Biochemist: Our starting design is an antibody Fv: VH: QVQLQQSGGGSVKPGGSLKLSCSASGFTVINALMSWVRQTPEKRLEWVASMGILGPIKYPDTVKGRFTISRDTVKNIVYLQMSSLRSEDTAMYYCVRIRRRGAYWGQGTTVTVSS VL: DVLLTQTPLSLPVSLGEQASISCRSSQSLVNSGGRNNLEWYLQKPGQSPKLLIYKASNRASGVPDRFSGSGSGTDFTLKISRVEAEDLGIYYCFQRLRNPWTFGGGTKLEIK

Its target is the sulfur carrier protein ThiS from a BD1-7 clade bacterium: MIDVSINDQKRTFDGPLSIEAVLEETGYEARKVAVAINTNFVPRSGYAEAIIKAGDKIDILAAVQGG

Co-folded model of the target and the binder:
Amino acid sequence: MIDVSINDQKRTFDGPLSIEAVLEETGYEARKVAVAINTNFVPRSGYAEAIIKAGDKIDILAAVQGG
Amino acid sequence: QVQLQQSGGGSVKPGGSLKLSCSASGFTVINALMSWVRQTPEKRLEWVASMGILGPIKYPDTVKGRFTISRDTVKNIVYLQMSSLRSEDTAMYYCVRIRRRGAYWGQGTTVTVSS
Amino acid sequence: DVLLTQTPLSLPVSLGEQASISCRSSQSLVNSGGRNNLEWYLQKPGQSPKLLIYKASNRASGVPDRFSGSGSGTDFTLKISRVEAEDLGIYYCFQRLRNPWTFGGGTKLEIK
Repeated sequence: MIDVSINDQKRTFDGPLSIEAVLEETGYEARKVAVAINTNFVPRSGYAEAIIKAGDKIDILAAVQGG
Repeated sequence: QVQLQQSGGGSVKPGGSLKLSCSASGFTVINALMSWVRQTPEKRLEWVASMGILGPIKYPDTVKGRFTISRDTVKNIVYLQMSSLRSEDTAMYYCVRIRRRGAYWGQGTTVTVSS
Repeated sequence: DVLLTQTPLSLPVSLGEQASISCRSSQSLVNSGGRNNLEWYLQKPGQSPKLLIYKASNRASGVPDRFSGSGSGTDFTLKISRVEAEDLGIYYCFQRLRNPWTFGGGTKLEIK
């Protein structure tokens, strides 16, 4: 179990997973969001390799949806 | 162990309303991607609503504006409010928890819309 | 919308035979990480659908190794190497890469 922050809300996951997996669990379309881990932008090509770990602060923004 | 217990189905006339309930145990609905999927009498499956962990709510155009997914995070229940019902909404409605490597489906609740 | 077309619609088999089910997508199901975002479900008589295969080729937990998924892009296949009575039911392919999420029309596996 790992605890992270997603958009300032605590979320708990069974072990570490990629940002790709996080988006699939959260219901976001990967092509319609921007993601940062600990304020560091994660390009979409890197979602599968970007593994979250305990204590990470994750920001998911719908900026590509017109915003 | 994960369980999804559904209730609230029944028969209504066209234009009517129903609210389906899905009581979850073994996980918290606030931490889950929850969805509703219906199965027509012809055995076709159709996604009708989803609600993500952070609250992104999506519907297909066929039900948008008529159906509303919601949740009660204290009671750990997911709802589907259906209004302006039509005969083509007749189906078995499943509450589904979507996971990356799996999904758990409730037992199904029948909705019949007929005059 | 992503249209998933399954063939055949009905597949009568004898126990012990191999079965093969096709799913064709109107759009590529390759996600940003290069993986094929296609799932296979089995609905046995009187039961809710259950996941068999995720990401086109990975068996879900508890799924026997006689089930295998293959394919990429737009063309996908589910194979059952030796059909058993417990395999009978309706098989669906499913995508949730793009909204709206869509299912194939189903393939009924039944005994000859």

How do they fit together?

Structural biologist: All the structures and binding changes here are computed predictions, not measurements. H: and L: mark the heavy and light chains, each numbered sequentially; target residues have no prefix. H:I53 rests against R11, E25 and T26, while H:R99, L:R35 and L:K55 form salt bridges with D14, E20 and E24, respectively.

Biochemist: H:I30, in CDR-H1, grazes R11. Is H:I30->E better, worse or the same for binding?

Structural biologist: About the same, by prediction. Glutamate adds a salt bridge and a backbone hydrogen bond to R11, perhaps offset by the cost of shedding water. The start remains our baseline.

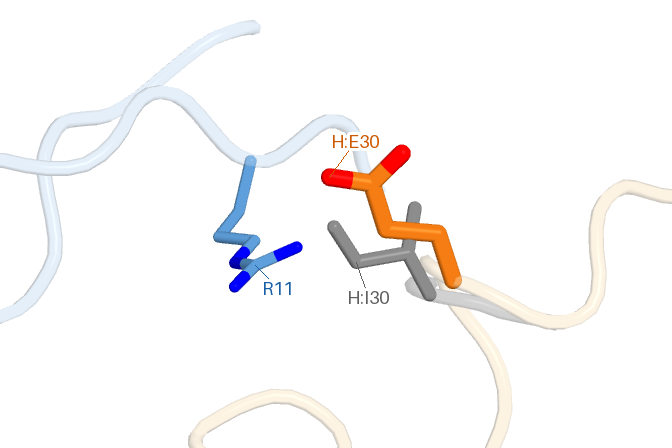
H:I30->E beside R11, with the old side chain gray, the new one orange and the target's residue blue. Dashes in these pictures mark polar contacts in a single prediction; some don't hold up in repeat predictions, and the text doesn't count them.

Biochemist: In CDR-L1, L:S32 skims R44 and Y47, and L:G33 skims E20 and A48. Say we make L:S32->V + L:G33->S. Gain, loss or no real change?

Structural biologist: A predicted gain, and the new baseline. Valine nestles against A30, R31, R44 and Y47, and serine hydrogen-bonds to E20. Either or both could be responsible.

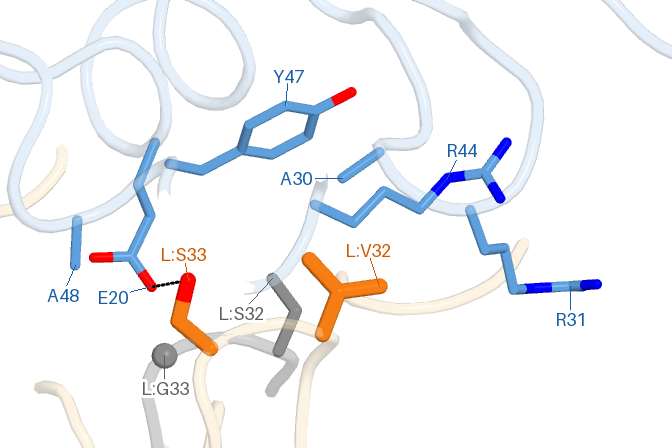
L:S32->V + L:G33->S among E20, A30, R31, R44 and Y47.

Biochemist: L:N31 hydrogen-bonds to E20. Does L:N31->K help or hurt?

Structural biologist: It hurts predicted binding. Lysine forms salt bridges with E20 and E24, but neighboring L:V32 loses A30, R31 and Y47. That packing may be worth more than the charge pairs.

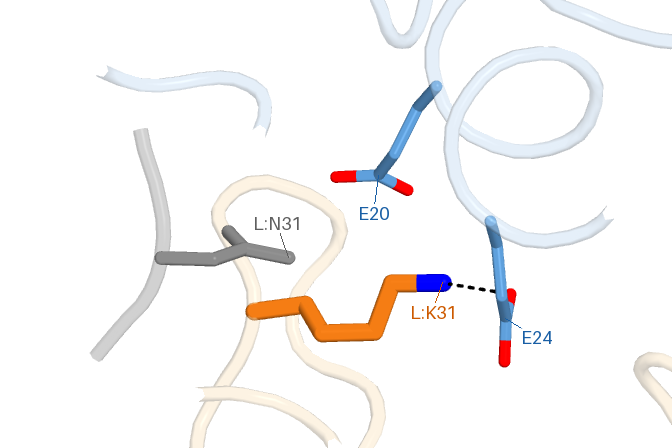
L:N31->K with E20 and E24.

Biochemist: H:L33 lies against G27, and H:R99, in CDR-H3, pairs with D14 and E25. How does H:L33->I + H:R99->I compare with the baseline?

Structural biologist: Far worse in the prediction, with no reliable placement to inspect. Removing a positive charge between two acidic residues is a plausible cause, though this variant cannot separate the mutations.

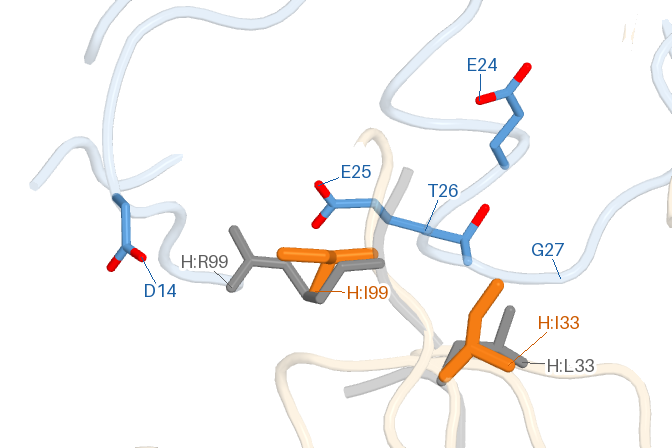
H:L33->I + H:R99->I with D14, E25 and G27.

Biochemist: L:N99, in CDR-L3, touches and hydrogen-bonds to E29. Is L:N99->Y a gain, a loss or neither?

Structural biologist: A computed gain, so it carries forward. Tyrosine keeps the packing and backbone bond to E29 and hydrogen-bonds to the backbone of G27, probably thanks to its longer reach.

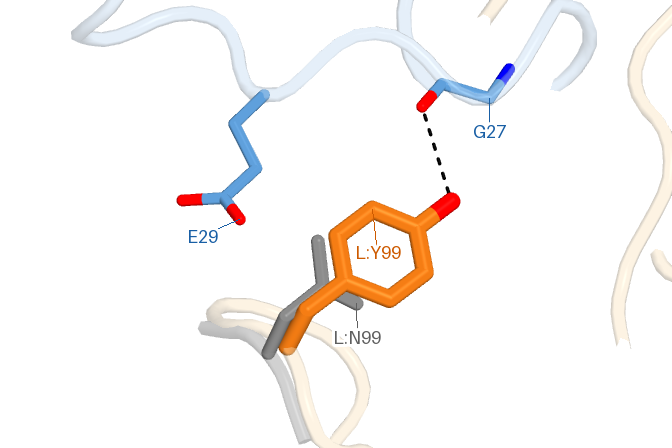
L:N99->Y with G27 and E29.

Biochemist: L:S33 sits against E20 and hydrogen-bonds to it. Does L:S33->K hurt or help?

Structural biologist: It hurts modelled binding badly. Lysine trades E20 for A48 and a salt bridge with E49. L:V32 loses A30 and R31, and H:R100 loses a bridge to E25. A long side chain seems to unsettle this loop's fit.

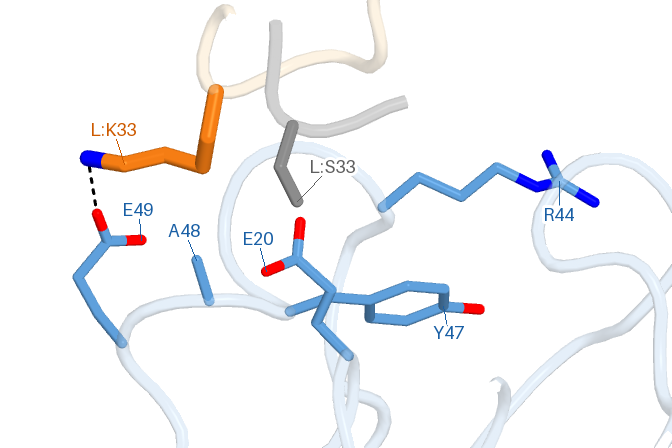
L:S33->K with E20, A48 and E49.

Biochemist: L:L97 only brushes E29. Is L:L97->K better, worse or the same?

Structural biologist: Predicted to be worse. Lysine hardly reaches E29 either, but L:V32 loses most of its packing, suggesting an indirect effect on CDR-L1.

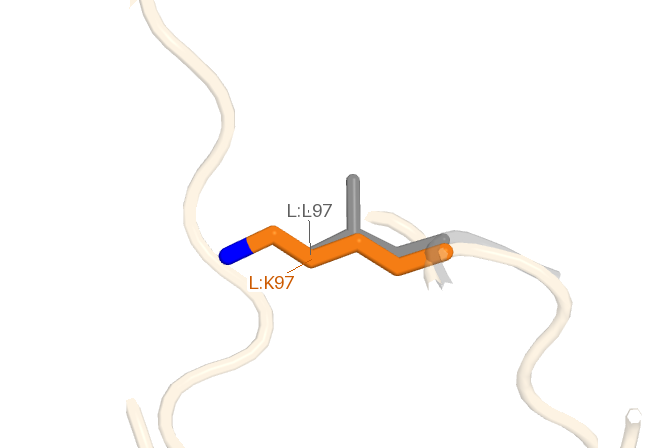
L:L97->K, with no target residue near enough to draw.

Biochemist: H:P56, in CDR-H2, leans on Y28. Suppose we make H:P56->L. Gain, loss or no change?

Structural biologist: A predicted gain, which joins the baseline. Leucine covers both G27 and Y28, and H:L33 and H:I53 gain backbone bonds to E25, although some other contacts go. Broader packing or a freer backbone could explain it.

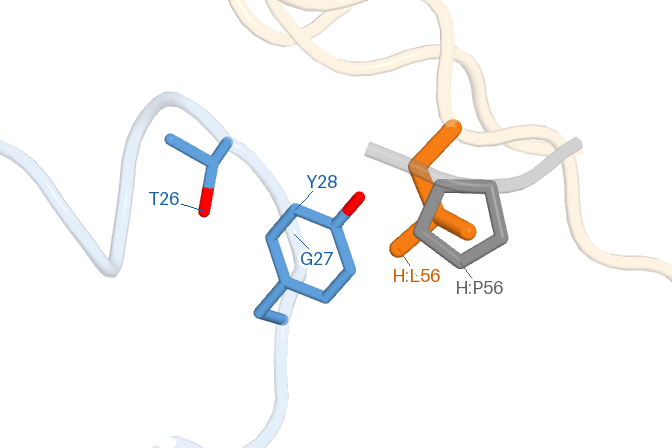
H:P56->L with T26, G27 and Y28.

Biochemist: H:I57 has no lasting target contact, and H:I98 scarcely meets E25. Does H:I57->E + H:I98->Y help or hurt?

Structural biologist: It helps in the prediction, and both stay. Neither engages the target any further, so their own contacts don't explain it. The effect may be indirect: H:I30 gains a backbone bond to R11, H:N31 meets T12, and H:L54 meets Q9.

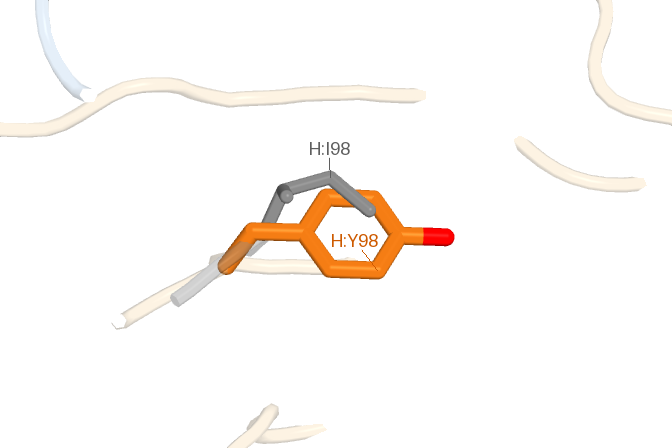
H:I98->Y, with no target residue within drawing range.

Biochemist: H:R100 now just grazes E24. Is H:R100->S better than the baseline, worse or level?

Structural biologist: Far worse, as modelled. Serine touches A21 and hydrogen-bonds to E25, yet H:I30 loses its packing with R11 and H:N31 lets go of T12. That shift may matter, as may losing positive charge near an acidic helix.

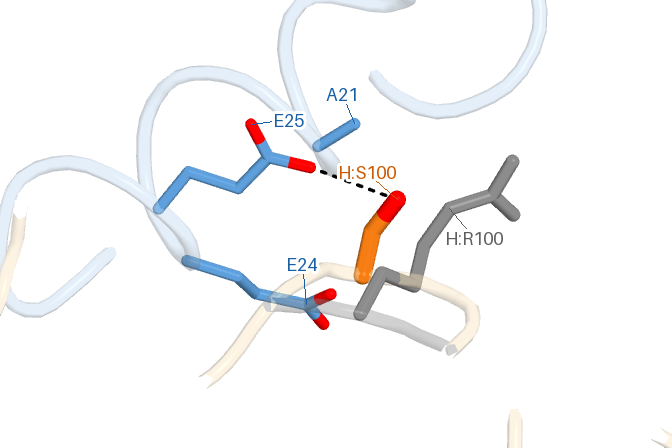
H:R100->S with A21, E24 and E25.

Biochemist: H:K58 makes no persistent target contact. Any gain or loss from H:K58->H?

Structural biologist: No real change is predicted, so lysine stays. Histidine brushes G27 while H:L56 loses it, apparently a minor exchange.

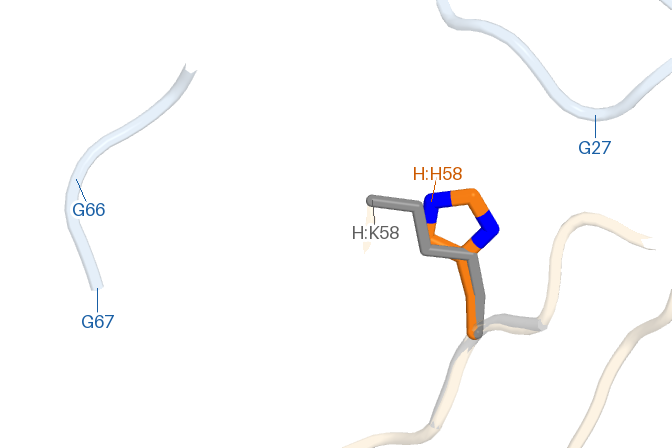
H:K58->H with G27, G66 and G67.

Biochemist: H:L54 contacts I6, Q9 and T26, and H:L56 covers G27 and Y28. Does H:L54->S + H:L56->A hurt or help?

Structural biologist: It hurts computed binding. Serine merely skims Y28, alanine holds nothing, and CDR-H1 loses contacts with R11 and T12. This patch seems to need nonpolar bulk, though each leucine's share is unclear.

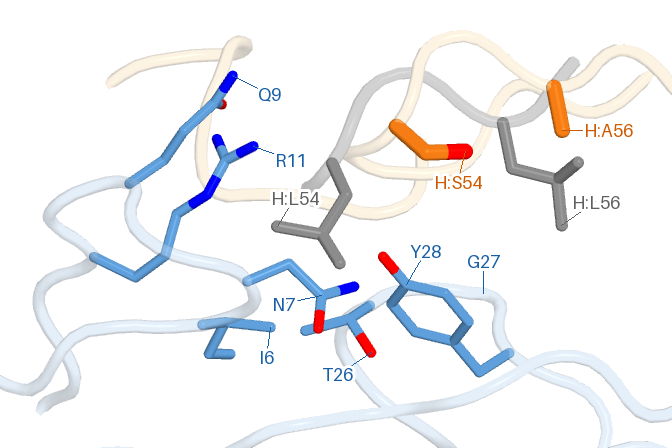
H:L54->S + H:L56->A with I6, Q9, T26, G27 and Y28.

Biochemist: H:L33 meets E25 through packing and a backbone bond, and L:K55 pairs with E24. Is H:L33->N + L:K55->D better, worse or the same?

Structural biologist: About the same in the prediction, and neither is kept. The E24 salt bridge disappears, but asparagine bonds to the backbone of E24 and H:R100 pairs with E20, possibly compensating.

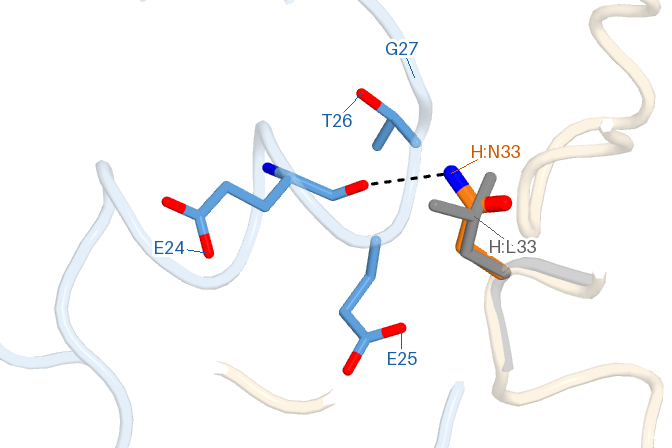
H:L33->N with E24, E25, T26 and G27.

Biochemist: L:R96 is only in glancing contact with E24. Say we introduce L:R96->W. Gain, loss or no real change?

Structural biologist: No real change is expected, so arginine stays. Tryptophan lies against E24, while L:Y99 loses its G27 packing and backbone bond to E29. These may cancel out.

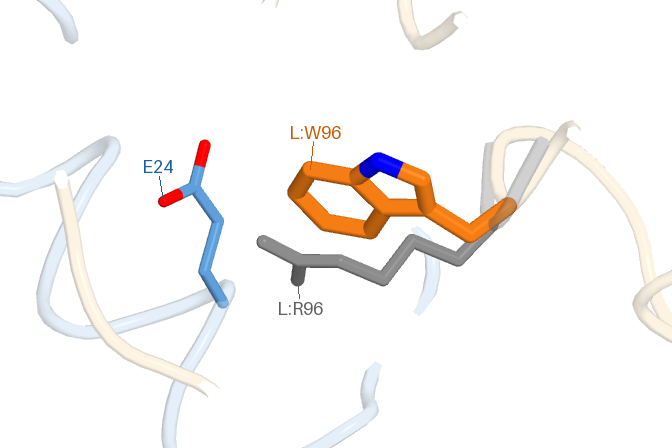
L:R96->W beside E24.

Biochemist: H:I53 sits among R11, F13, E25 and T26, and L:Y99 holds G27 and E29. Does H:I53->R + L:Y99->R help or hurt?

Structural biologist: It hurts predicted binding severely. The arginines form salt bridges with E25 and E29, respectively, but both positions lose packing, and CDR-H1 loses bonds to R11 and T12. Charge seems a poor substitute for fit at one or both sites.

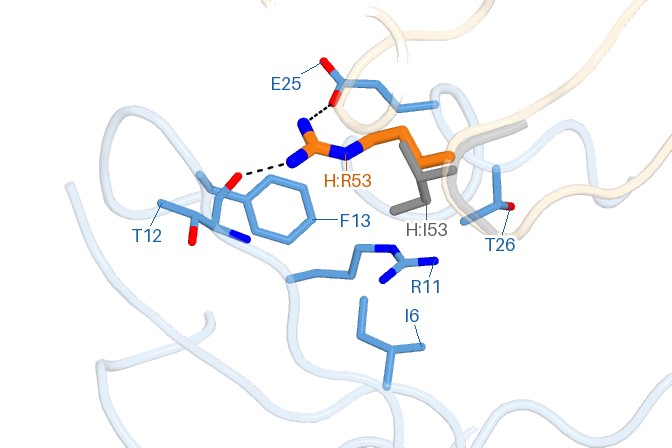
H:I53->R with R11, T12, F13 and E25.

Biochemist: H:I53 also makes a backbone hydrogen bond to R11. Is H:I53->Y alone better, worse or the same?

Structural biologist: Far worse, by prediction. Tyrosine loses that bond and the F13 contact, and CDR-H1 again loses bonds to R11 and T12. The ring is probably too bulky here.

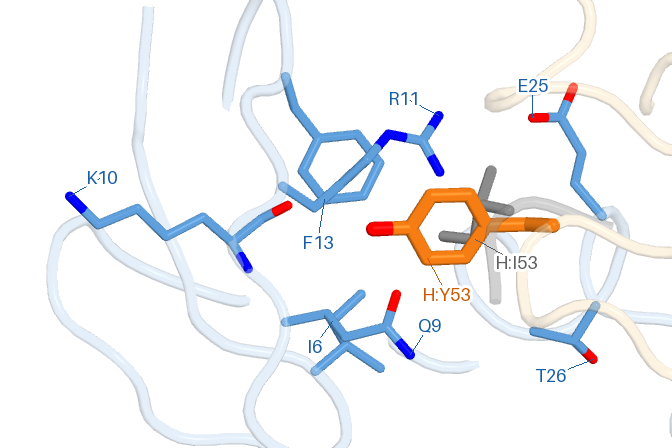
H:I53->Y with R11, F13, E25 and T26.

Biochemist: H:I30 now rests on R11 and bonds to it through the backbone. Gain, loss or neither for H:I30->M?

Structural biologist: Neither, as computed, and isoleucine stays. Methionine keeps both contacts, which suggests the exact side chain matters little.

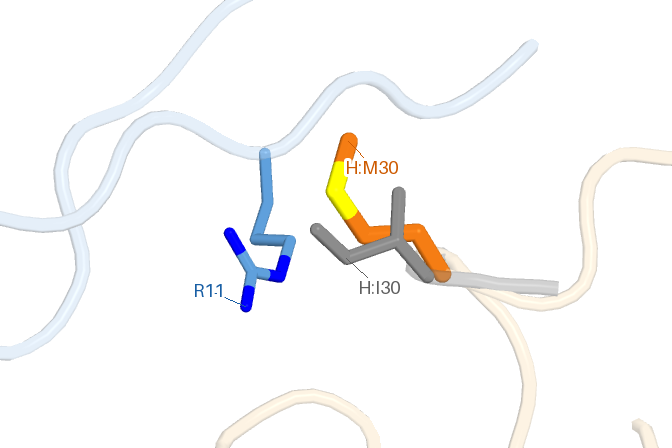
H:I30->M beside R11.

Biochemist: H:L33 still has its packing and backbone bond with E25. Does H:L33->R hurt or help?

Structural biologist: Neither, in the prediction, so the baseline stands. Arginine keeps E25 and adds packing and a hydrogen bond at E24, perhaps balanced by contacts that L:Y99 loses with G27 and E29.

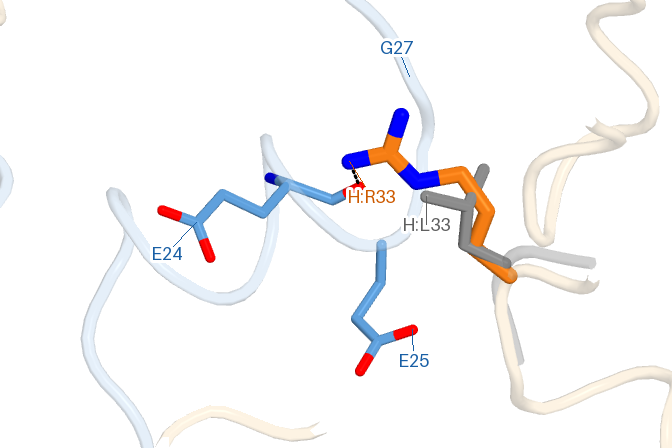
H:L33->R with E24, E25 and G27.

Biochemist: Which design comes out best overall?

Structural biologist: The one carrying L:S32->V + L:G33->S + L:N99->Y + H:P56->L + H:I57->E + H:I98->Y. It has a confidently modelled interface and is predicted to bind far better than the start: VH: QVQLQQSGGGSVKPGGSLKLSCSASGFTVINALMSWVRQTPEKRLEWVASMGILGLEKYPDTVKGRFTISRDTVKNIVYLQMSSLRSEDTAMYYCVRYRRRGAYWGQGTTVTVSS VL: DVLLTQTPLSLPVSLGEQASISCRSSQSLVNVSGRNNLEWYLQKPGQSPKLLIYKASNRASGVPDRFSGSGSGTDFTLKISRVEAEDLGIYYCFQRLRYPWTFGGGTKLEIK

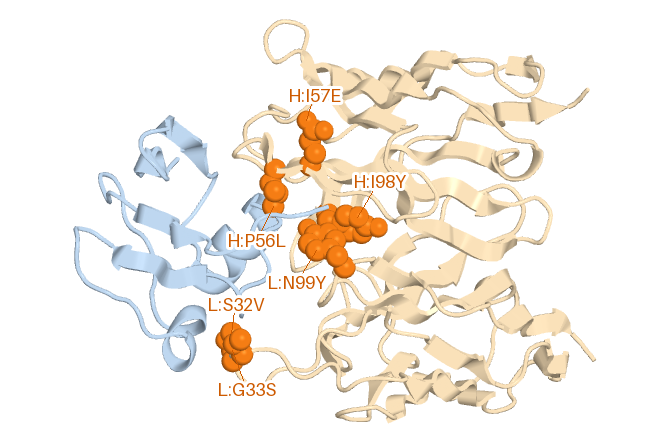
The final complex, with ThiS pale blue, the binder pale orange and side chains that differ from the start as orange spheres.

Biochemist: So what does this target want from a binder?

Structural biologist: The predictions favor close packing beside well-placed charges. In CDR-H2, that means aliphatic side chains: H:I53 against R11, F13, E25 and T26, H:L54 against I6 and Q9, and H:L56 over G27 and Y28. In the light chain, they favor compact, nonpolar L:V32 against A30, R31, R44 and Y47, short polar L:N31 and L:S33 bonding to E20, and aromatic L:Y99 across G27 and E29.

Positive H:R99, H:R100 and L:R35 suit the acidic surface, while H:I30 and H:L33 tolerate some substitution. The predictions argue against an aromatic ring replacing H:I53, shrinking both CDR-H2 leucines, or lysine replacing L:N31, L:S33 or L:L97. Above all, they disfavor adding a salt bridge at the expense of the L:V32 packing or the hold of CDR-H1 on R11 and T12.